# Fitting a nanobody to an excisionase-family protein

The target is an excisionase-family DNA binding domain-containing protein from Geodermatophilus.

Target sequence: MSSNTTTPSAAATLTRWLREREAAEVTGFASGTLRQWRHHGRGPAFHRVGRTVLYDRAELHRFVMAGRVEMAIAT

Starting nanobody, numbered sequentially along the chain: QVQLVESGGGSVQAGGSLRLSCAASGSTLSTYPVGWFRQAPGKEREGVAALFPSVGDTYYADSVKGRFTVSLDNAKNTVYLQMNSLKPEDTALYYCAAIRATRGGGGGLRLKPYWGQGTQVTVSA

The two are predicted to dock like this:
């Protein structure tokens, strides 16, 4: 059995709604980067359902390609 | 430091095709999202297409979906943009960028594109 510790999760490959870890896999950004962006009102759009944060895969793509989109808290 | 050089631009009549190349040196493109952007005179630069190499996702702006295809050749460290069914509205200076998140001094993390110099695409009616 080949060991491959860097293979993206099935959720990161197949699903529209992504938790932080899968969003990090999709974008190549660190999970901590996404978390800090949320904290400071920056980064890709996300949805909070109870205590759960979800990213729309398409919104992640749009965020990276907008080039200059910042969340409302930026100074 | 990554350096990017775009090529393959030119003039073509509507309905024609062009293939743009974005060759990188100094770092591999398979690590970051790599995007194609364009800027027409008097307009802001807009994202056109991208490759997210970690899972293989692609992105296309609605205006180009179905007509443009992005791909990566790892051996040549080059990203391509195949542009088919070109329209006059596609006329612009086209840039590629490798896109990273970088800490700013006082503002936290933000996107940091590493831009090339651009290649002109002109589509006549």
């Amino acid at each position: 059995m080949s060991s491959n510790t860097t293979t993206p999760s099935a959720a990161a490959t197949l699903t529209r709604w992504l938790r932080e870890r899968e969003a990090a896999e999709v974008t190549g950004f660190a999970s901590g980067t996404l978390r800090q962006w949320r904290h400071h009102g920056r980064g890709p759009a996300f949805h909070r359902v109870g205590r759960t944060v979800l990213y729309d895969r398409a919104e992640l793509h749009r965020f990276v390609m907008a080039g200059r989109v910042e969340m409302a808290i930026a100074t | 430091q990554v350096q990017l050089v775009e090529s393959g631009g030119g003039s073509v009549q509507a309905g024609g095709s062009l293939r743009l190349s974005c060759a990188a040196s100094g770092s591999t493109l398979s690590t970051y999202p790599v995007g194609w952007f364009r800027q027409a005179p008097g307009k802001e630069r807009e994202g056109v297409a991208a490759l997210f190499p970690s899972v293989g996702d692609t992105y296309y702006a609605d205006s180009v979906k179905g007509r443009f295809t992005v791909s990566l050749d790892n051996a040549k460290n080059t990203v391509y943009l195949q542009m088919n069914s070109l329209k006059p509205e596609d006329t612009a200076l086209y840039y590629c960028a490798a896109i990273r998140a970088t800490r700013g001094g006082g503002g936290g993390l933000r996107l940091k594109p590493y831009w090339g110099q651009g290649t002109q695409v002109t589509v006549s009616a």

Every structure and outcome here is a computer prediction, not a laboratory measurement.

## 1. Tyr59Asp+Leu111Asp

Q: How does Tyr59Asp+Leu111Asp affect recognition of the target?

A: Predicted recognition looks essentially the same, and the starting design remains the running best. In CDR2, Asp59 hydrogen-bonds to target His61 but loses tyrosine's contact with Met65. In CDR3, Asp111 gives up leucine's hold on target Phe29, Trp37 and Phe63. The binder shifts, and new contacts with target Met71 may compensate.

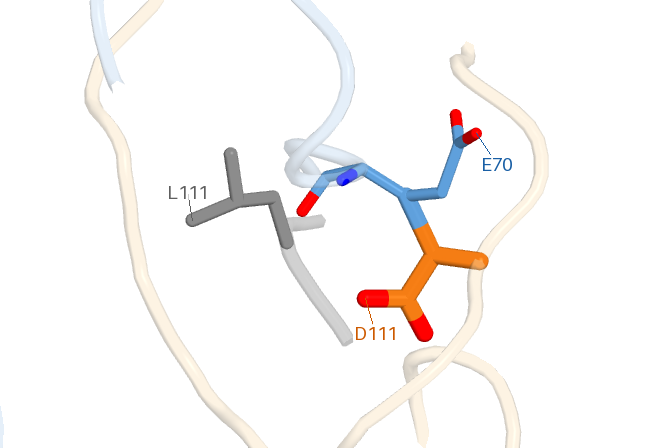
Leu111Asp near target Glu70, with the old side chain gray, the new one orange and target residues blue. Dashes in these pictures mark polar contacts in a single prediction; the description keeps to bonds found in a majority of the models.

## 2. Phe52Gln+Gly107Trp

Q: Does Phe52Gln+Gly107Trp hurt binding?

A: Yes, predicted binding suffers badly. Phe52 in CDR2 lies against target His61 and Val64, while Gly107 in CDR3 has no lasting contact. The variant cannot be placed reliably; the lost ring or the added bulk could be responsible.

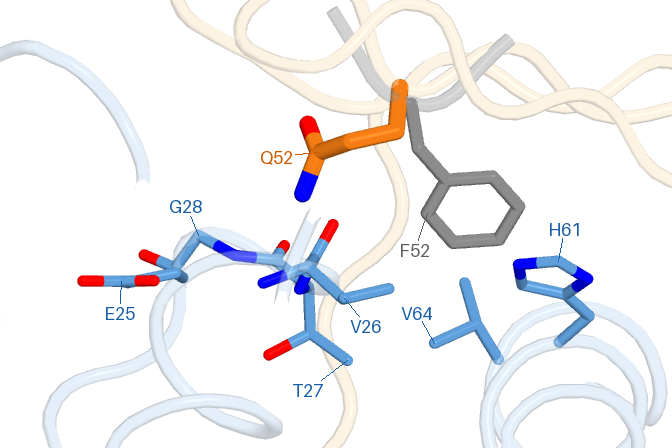
Phe52Gln with target Val26, His61 and Val64.

## 3. Phe52Thr+Gly107Tyr

Q: Does Phe52Thr+Gly107Tyr raise, lower or preserve binding?

A: It lowers predicted binding sharply, leaving no dependable pose. Again a smaller, polar residue replaces the ring and a flexible glycine turns aromatic, so the same explanations remain entangled.

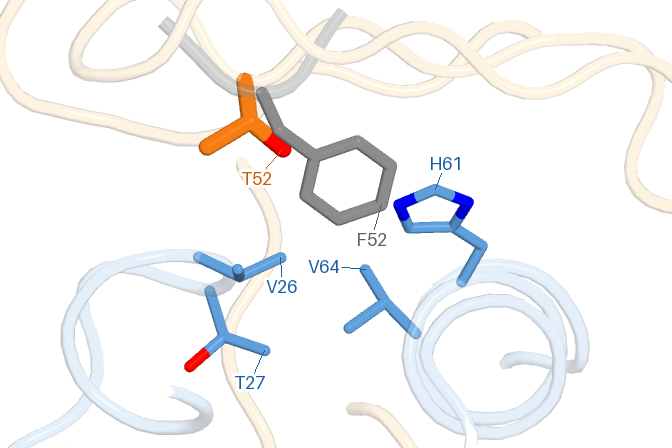
Phe52Thr with target Val26, His61 and Val64.

## 4. Leu109Phe+Arg110Pro

Q: Is the Leu109Phe+Arg110Pro variant worse at binding than the running best?

A: No, it is predicted to be better and becomes the running best. In CDR3, Leu109 touched target Thr33, Gln36 and Trp37; Phe109 instead meets Arg68, Val69 and Glu70. Arginine only grazed target Trp37, whereas Pro110 nestles against it and Phe63. Proline plausibly suits these aromatic rings and stiffens the loop, though neither substitution is tested alone.

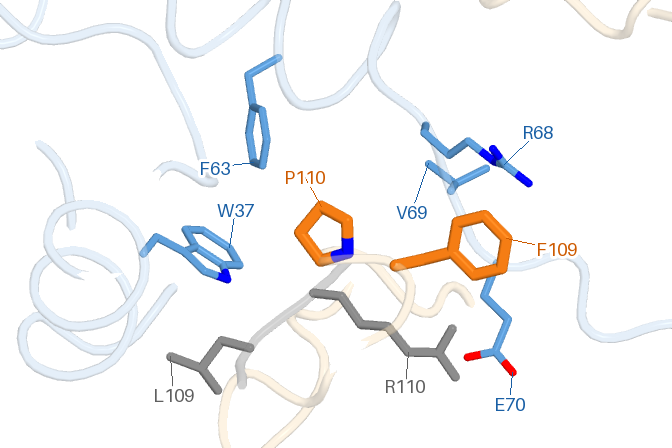
Leu109Phe+Arg110Pro with target Trp37, Phe63, Arg68, Val69 and Glu70.

## 5. Val55Thr+Gly108Glu

Q: Does Val55Thr+Gly108Glu damage the interface?

A: Yes, binding likely suffers greatly. In CDR2, Thr55 keeps target Val26 but trades Pro8 and Ala12 for Glu25. In CDR3, Glu108 loses glycine's backbone hydrogen bond to target Arg42. The binder shifts and Phe109 leaves target Arg68 and Val69, suggesting a disturbed loop.

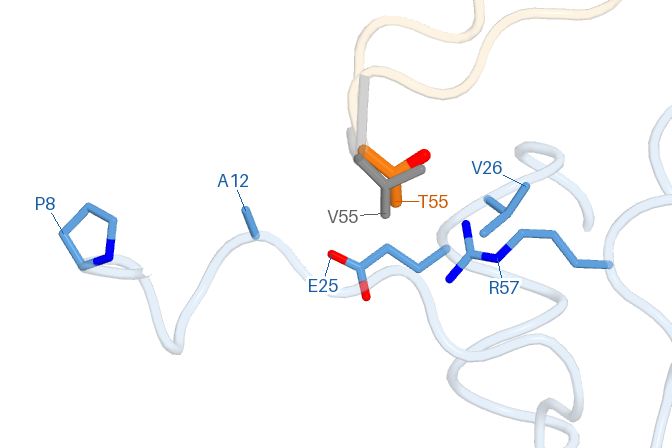
Val55Thr with target Pro8, Ala12, Glu25 and Val26.

## 6. Phe52Tyr+Asp57Glu

Q: What does Phe52Tyr+Asp57Glu do to recognition?

A: Predicted recognition suffers severely, and no trustworthy pose emerges. Asp57 in CDR2 forms a salt bridge with target Arg57 and a hydrogen bond with His61. Glutamate keeps the charge but may reach too far, while Tyr52 adds a hydroxyl nearby.

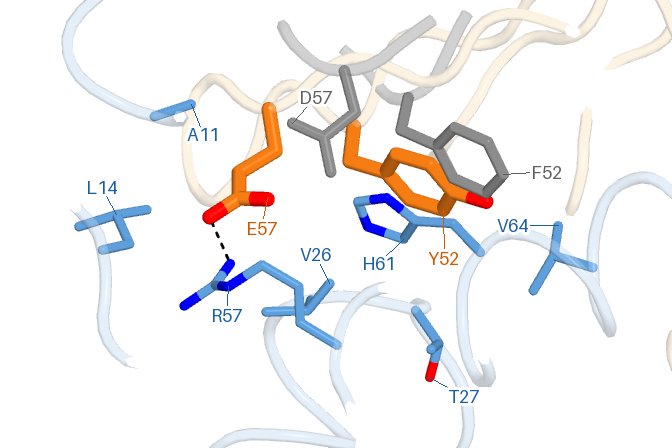
Phe52Tyr+Asp57Glu with target Arg57, His61 and Val64.

## 7. Ile99Trp+Ala101Phe

Q: Before we order Ile99Trp+Ala101Phe, does it hurt binding?

A: Yes, heavily, by prediction. In CDR3, Trp99 still touches target Val64, while Phe101 keeps Phe29 but swaps Trp37 for Gly28. The binder moves, losing its links from positions 108 and 109 to target Arg42, Arg68 and Val69. The rings probably need more room than exists.

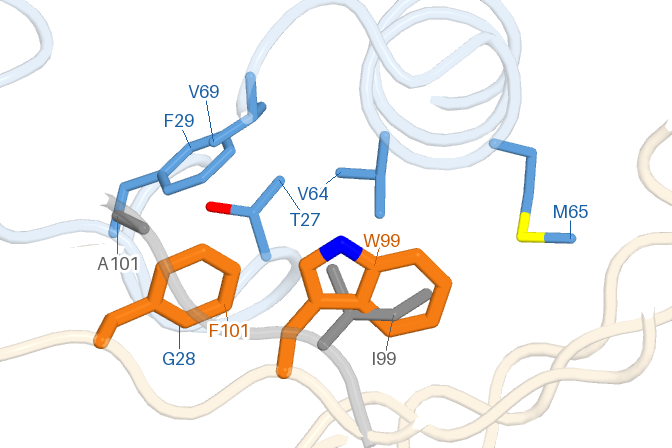
Ile99Trp+Ala101Phe with target Gly28, Phe29 and Val64.

## 8. Gly35Ser+Leu111Met

Q: Is binding raised, lowered or preserved by Gly35Ser+Leu111Met?

A: Predicted binding is lowered. Position 35 in CDR1 only skims the target either way. Met111 retains target Phe63, Val64 and Val69 but loses Phe29 and a backbone hydrogen bond with Glu70. Branched leucine may fit this hydrophobic patch better.

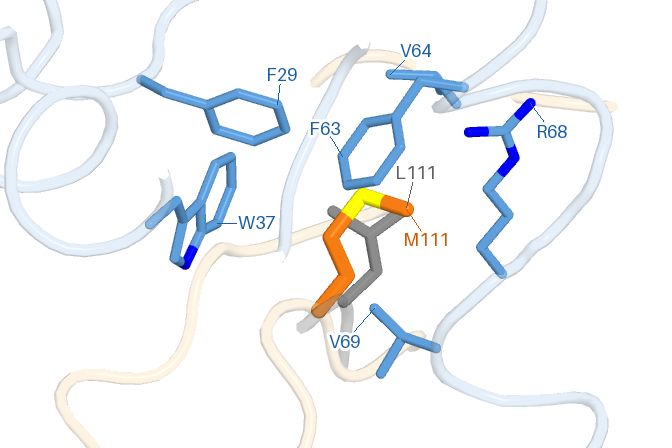
Leu111Met with target Phe29, Phe63, Val64 and Val69.

## 9. Gly35Met+Leu111Phe

Q: Does Gly35Met+Leu111Phe bind worse than the running best?

A: Yes, it is predicted to be far worse, with no reliable placement. Gly35 sits just beside target Met65, and Leu111 already occupies the patch around target Phe63. Enlarging both may crowd the interface.

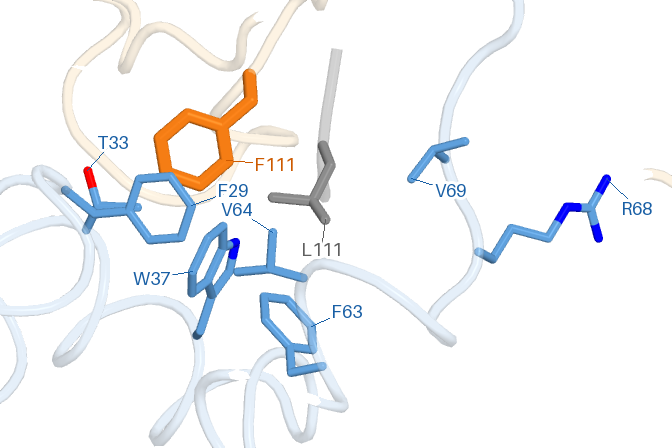
Leu111Phe with target Phe29, Trp37, Phe63 and Val64.

## 10. Gly35Leu+Phe109Ala

Q: Would Gly35Leu+Phe109Ala damage the interface?

A: Yes, binding likely suffers greatly. Leu35 gains target Val64 and Met65, but framework Phe37 loses that methionine. Ala109 scarcely reaches target Arg68, and the loop's backbone bonds to target Arg42 and Glu70 vanish. Filling one gap apparently fails to repay these losses.

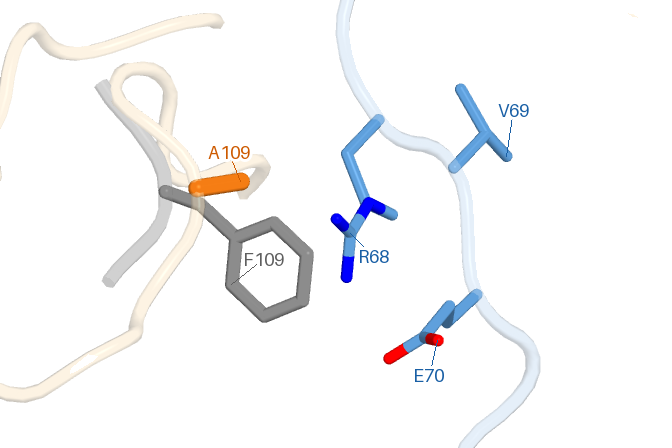
Phe109Ala with target Arg68, Val69 and Glu70.

## 11. Phe52Tyr+Pro113Arg

Q: How does recognition respond to Phe52Tyr+Pro113Arg?

A: Predicted recognition suffers. Tyr52 adds target Val26 and Thr27 to its contacts, and Arg113 in CDR3 trades target Val69 for hydrogen bonds to the Val64 and Ala66 backbone. However, Asp57 no longer packs against target Arg57 and His61, and Leu111 loses target Val69, which may outweigh the gains.

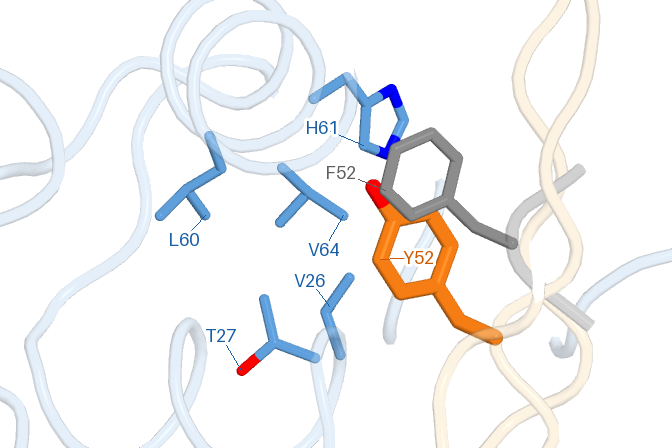
Phe52Tyr with target Val26, Thr27, His61 and Val64.

## 12. Asp57Ala+Leu111Asn

Q: Does Asp57Ala+Leu111Asn hurt binding?

A: Yes, predicted binding falls steeply and the pose becomes uncertain. Alanine cannot form the salt bridge to target Arg57, and polar asparagine seems a poor match for target Phe29 and Phe63. Either could matter, although aspartate at 111 was tolerated in the first variant.

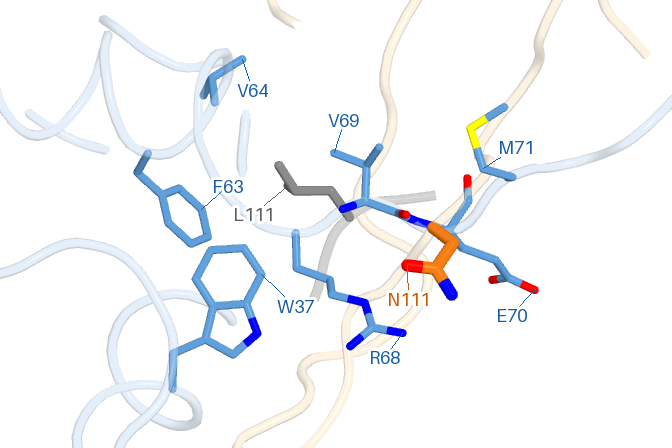
Leu111Asn with target Trp37, Phe63, Val64 and Val69.

## 13. Phe52Arg+Asp57Tyr

Q: Does Phe52Arg+Asp57Tyr raise, lower or preserve binding?

A: It greatly lowers predicted binding, with no convincing pose. CDR2 loses an acid and gains a positive charge near target Arg57 and His61, which could turn attraction into repulsion.

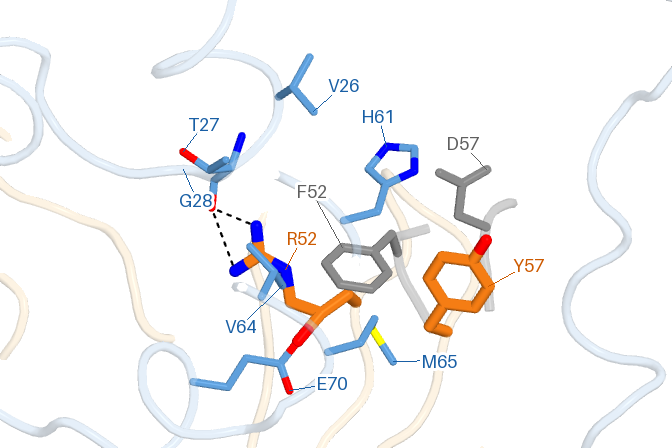
Phe52Arg+Asp57Tyr with target Val26, His61 and Val64.

## 14. Phe52Ser+Asp57Tyr

Q: Is the Phe52Ser+Asp57Tyr variant worse than the running best?

A: Yes, far worse in prediction, and again it cannot be placed reliably. Serine adds no charge, so repulsion is unnecessary to explain such a drop. Losing the ring against target Val64 and the acid facing target Arg57 may suffice.

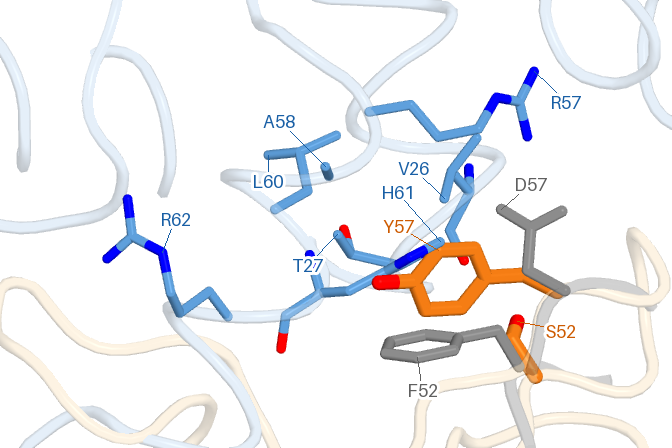
Phe52Ser+Asp57Tyr with target Val26, Arg57 and His61.

## 15. Thr58Gly+Leu111Ser

Q: Is the interface damaged by Thr58Gly+Leu111Ser?

A: Yes, binding likely suffers severely, and no firm pose remains. Thr58 merely brushes target His61, but glycine could loosen CDR2. Small, polar Ser111 would leave the patch around target Phe63 poorly covered.

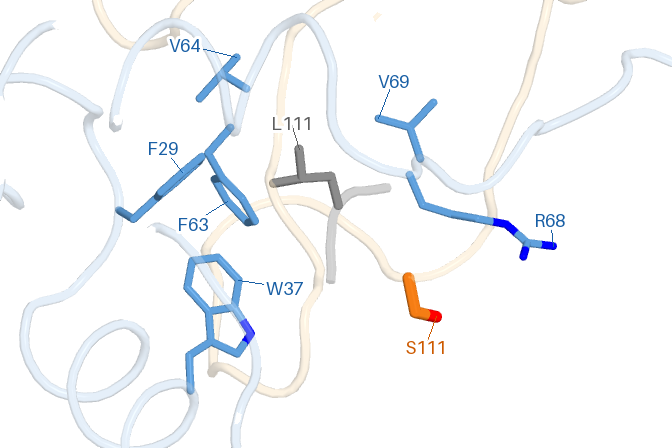
Leu111Ser with target Phe29, Phe63, Val64 and Val69.

## 16. Gly106Trp+Phe109Ile

Q: What effect does Gly106Trp+Phe109Ile have on recognition?

A: Predicted recognition suffers badly. In CDR3, Trp106 reaches target His40, but Ile109 holds none of phenylalanine's contacts. The binder shifts, and Gly108 loses its bond to target Arg42. Hydrophobicity alone may not replace the flat ring at 109.

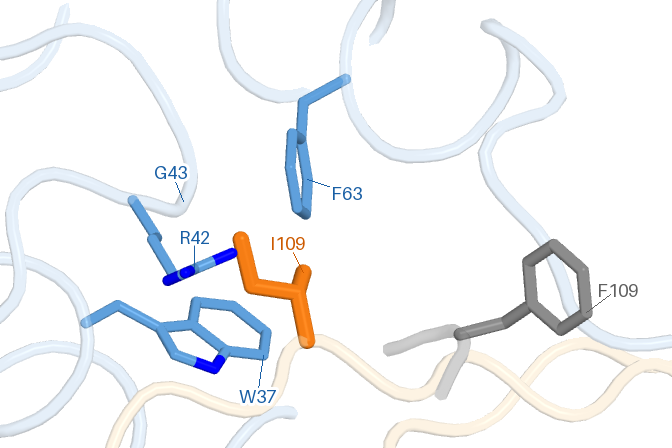
Phe109Ile with target Trp37, Arg42 and Phe63.

## 17. Val55Thr+Pro113Tyr

Q: Before we order Val55Thr+Pro113Tyr, does it hurt binding?

A: No, it is predicted to help, giving a new running best. Thr55 again trades target Pro8 and Ala12 for Glu25. Tyr113 gives up proline's contact with target Val69 to lie against Gly67 and hydrogen-bond to the Val64 backbone. Binder Pro33 gains target Val64, and Phe52 gains target Val26. A ring with a hydroxyl plausibly suits this exposed helix end, though the credit cannot be separated.

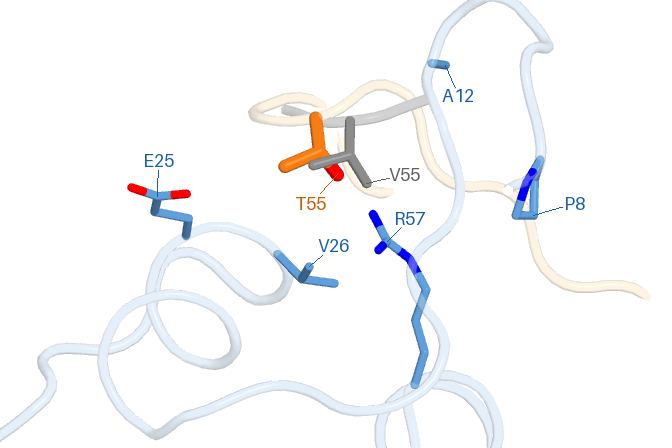
Val55Thr with target Pro8, Ala12, Glu25 and Val26.

## 18. Ser54Lys+Gly108Glu

Q: Does Ser54Lys+Gly108Glu raise, lower or preserve binding?

A: It raises predicted binding, and the variant becomes the running best. Like serine, Lys54 in CDR2 only grazes target Glu25, while Glu108 loses the backbone bond to target Arg42 and stays loosely beside it. The contacts do not explain the gain, though both new charges sit near opposite ones. Val55Thr and Gly108Glu, costly together in variant 5, are now both present, so context evidently matters.

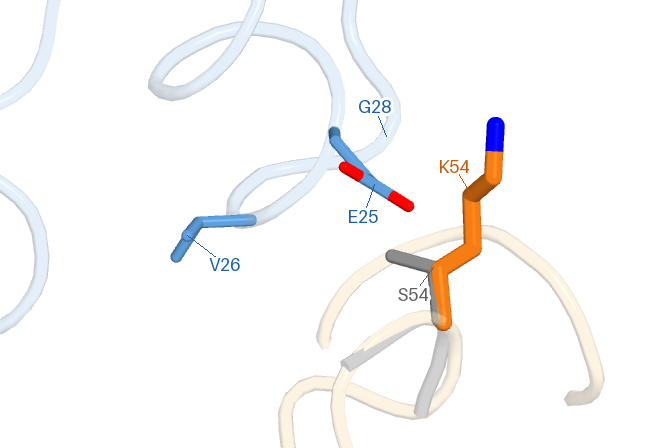
Ser54Lys with target Glu25, Val26 and Gly28.

## 19. Arg100Gly+Tyr113Pro

Q: Is the Arg100Gly+Tyr113Pro variant worse than the running best?

A: Yes, it is predicted to be far worse. Position 100 in CDR3 hardly touches the target either way. Pro113 returns to target Val69 but cannot make tyrosine's hydrogen bonds to the Val64 and Gly67 backbone. The binder shifts, and CDR1 loses target Gly28 and Phe29. The lost bonds or a floppier loop could be responsible.

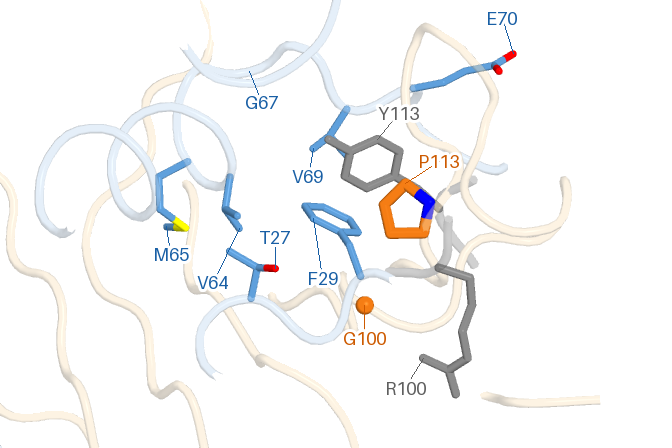
Arg100Gly+Tyr113Pro with target Phe29, Val64, Gly67 and Val69.

## The overall best and what the target wants

Variant 18 is the overall best, carrying Ser54Lys+Val55Thr+Gly108Glu+Leu109Phe+Arg110Pro+Pro113Tyr. It has a confidently modelled interface and is predicted to bind far better than the start.

Final sequence: QVQLVESGGGSVQAGGSLRLSCAASGSTLSTYPVGWFRQAPGKEREGVAALFPKTGDTYYADSVKGRFTVSLDNAKNTVYLQMNSLKPEDTALYYCAAIRATRGGGGEFPLKYYWGQGTQVTVSA

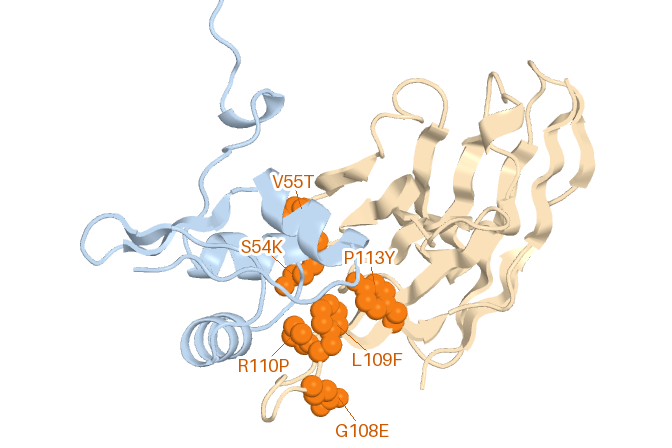
The final complex, with the target pale blue, the binder pale orange and side chains that differ from the start as orange spheres.

The predictions favor hydrophobic cover for target Phe29, Trp37, Phe63 and Val64, supplied by binder Pro33, Ile99, Ala101, Pro110 and Leu111. Target Met65 rests against binder Phe37, Ala50 and Tyr59. In CDR2, they favor phenylalanine at 52, against target Val26, His61 and Val64, and a short acid at 57, facing target Arg57 and His61. In CDR3, they favor aromatic rings at 109 and 113 beside target Gly67, with tyrosine at 113 bonding to the target backbone. Lysine at 54 and glutamate at 108 suit the rim in this final context.

Since substitutions always come in pairs, individual preferences remain inferences. The predictions argue against replacing binder Phe52 or Asp57, shrinking Phe109, changing Leu111 once CDR3 has repacked, and adding bulk at 35, 99, 101, 106 or 107.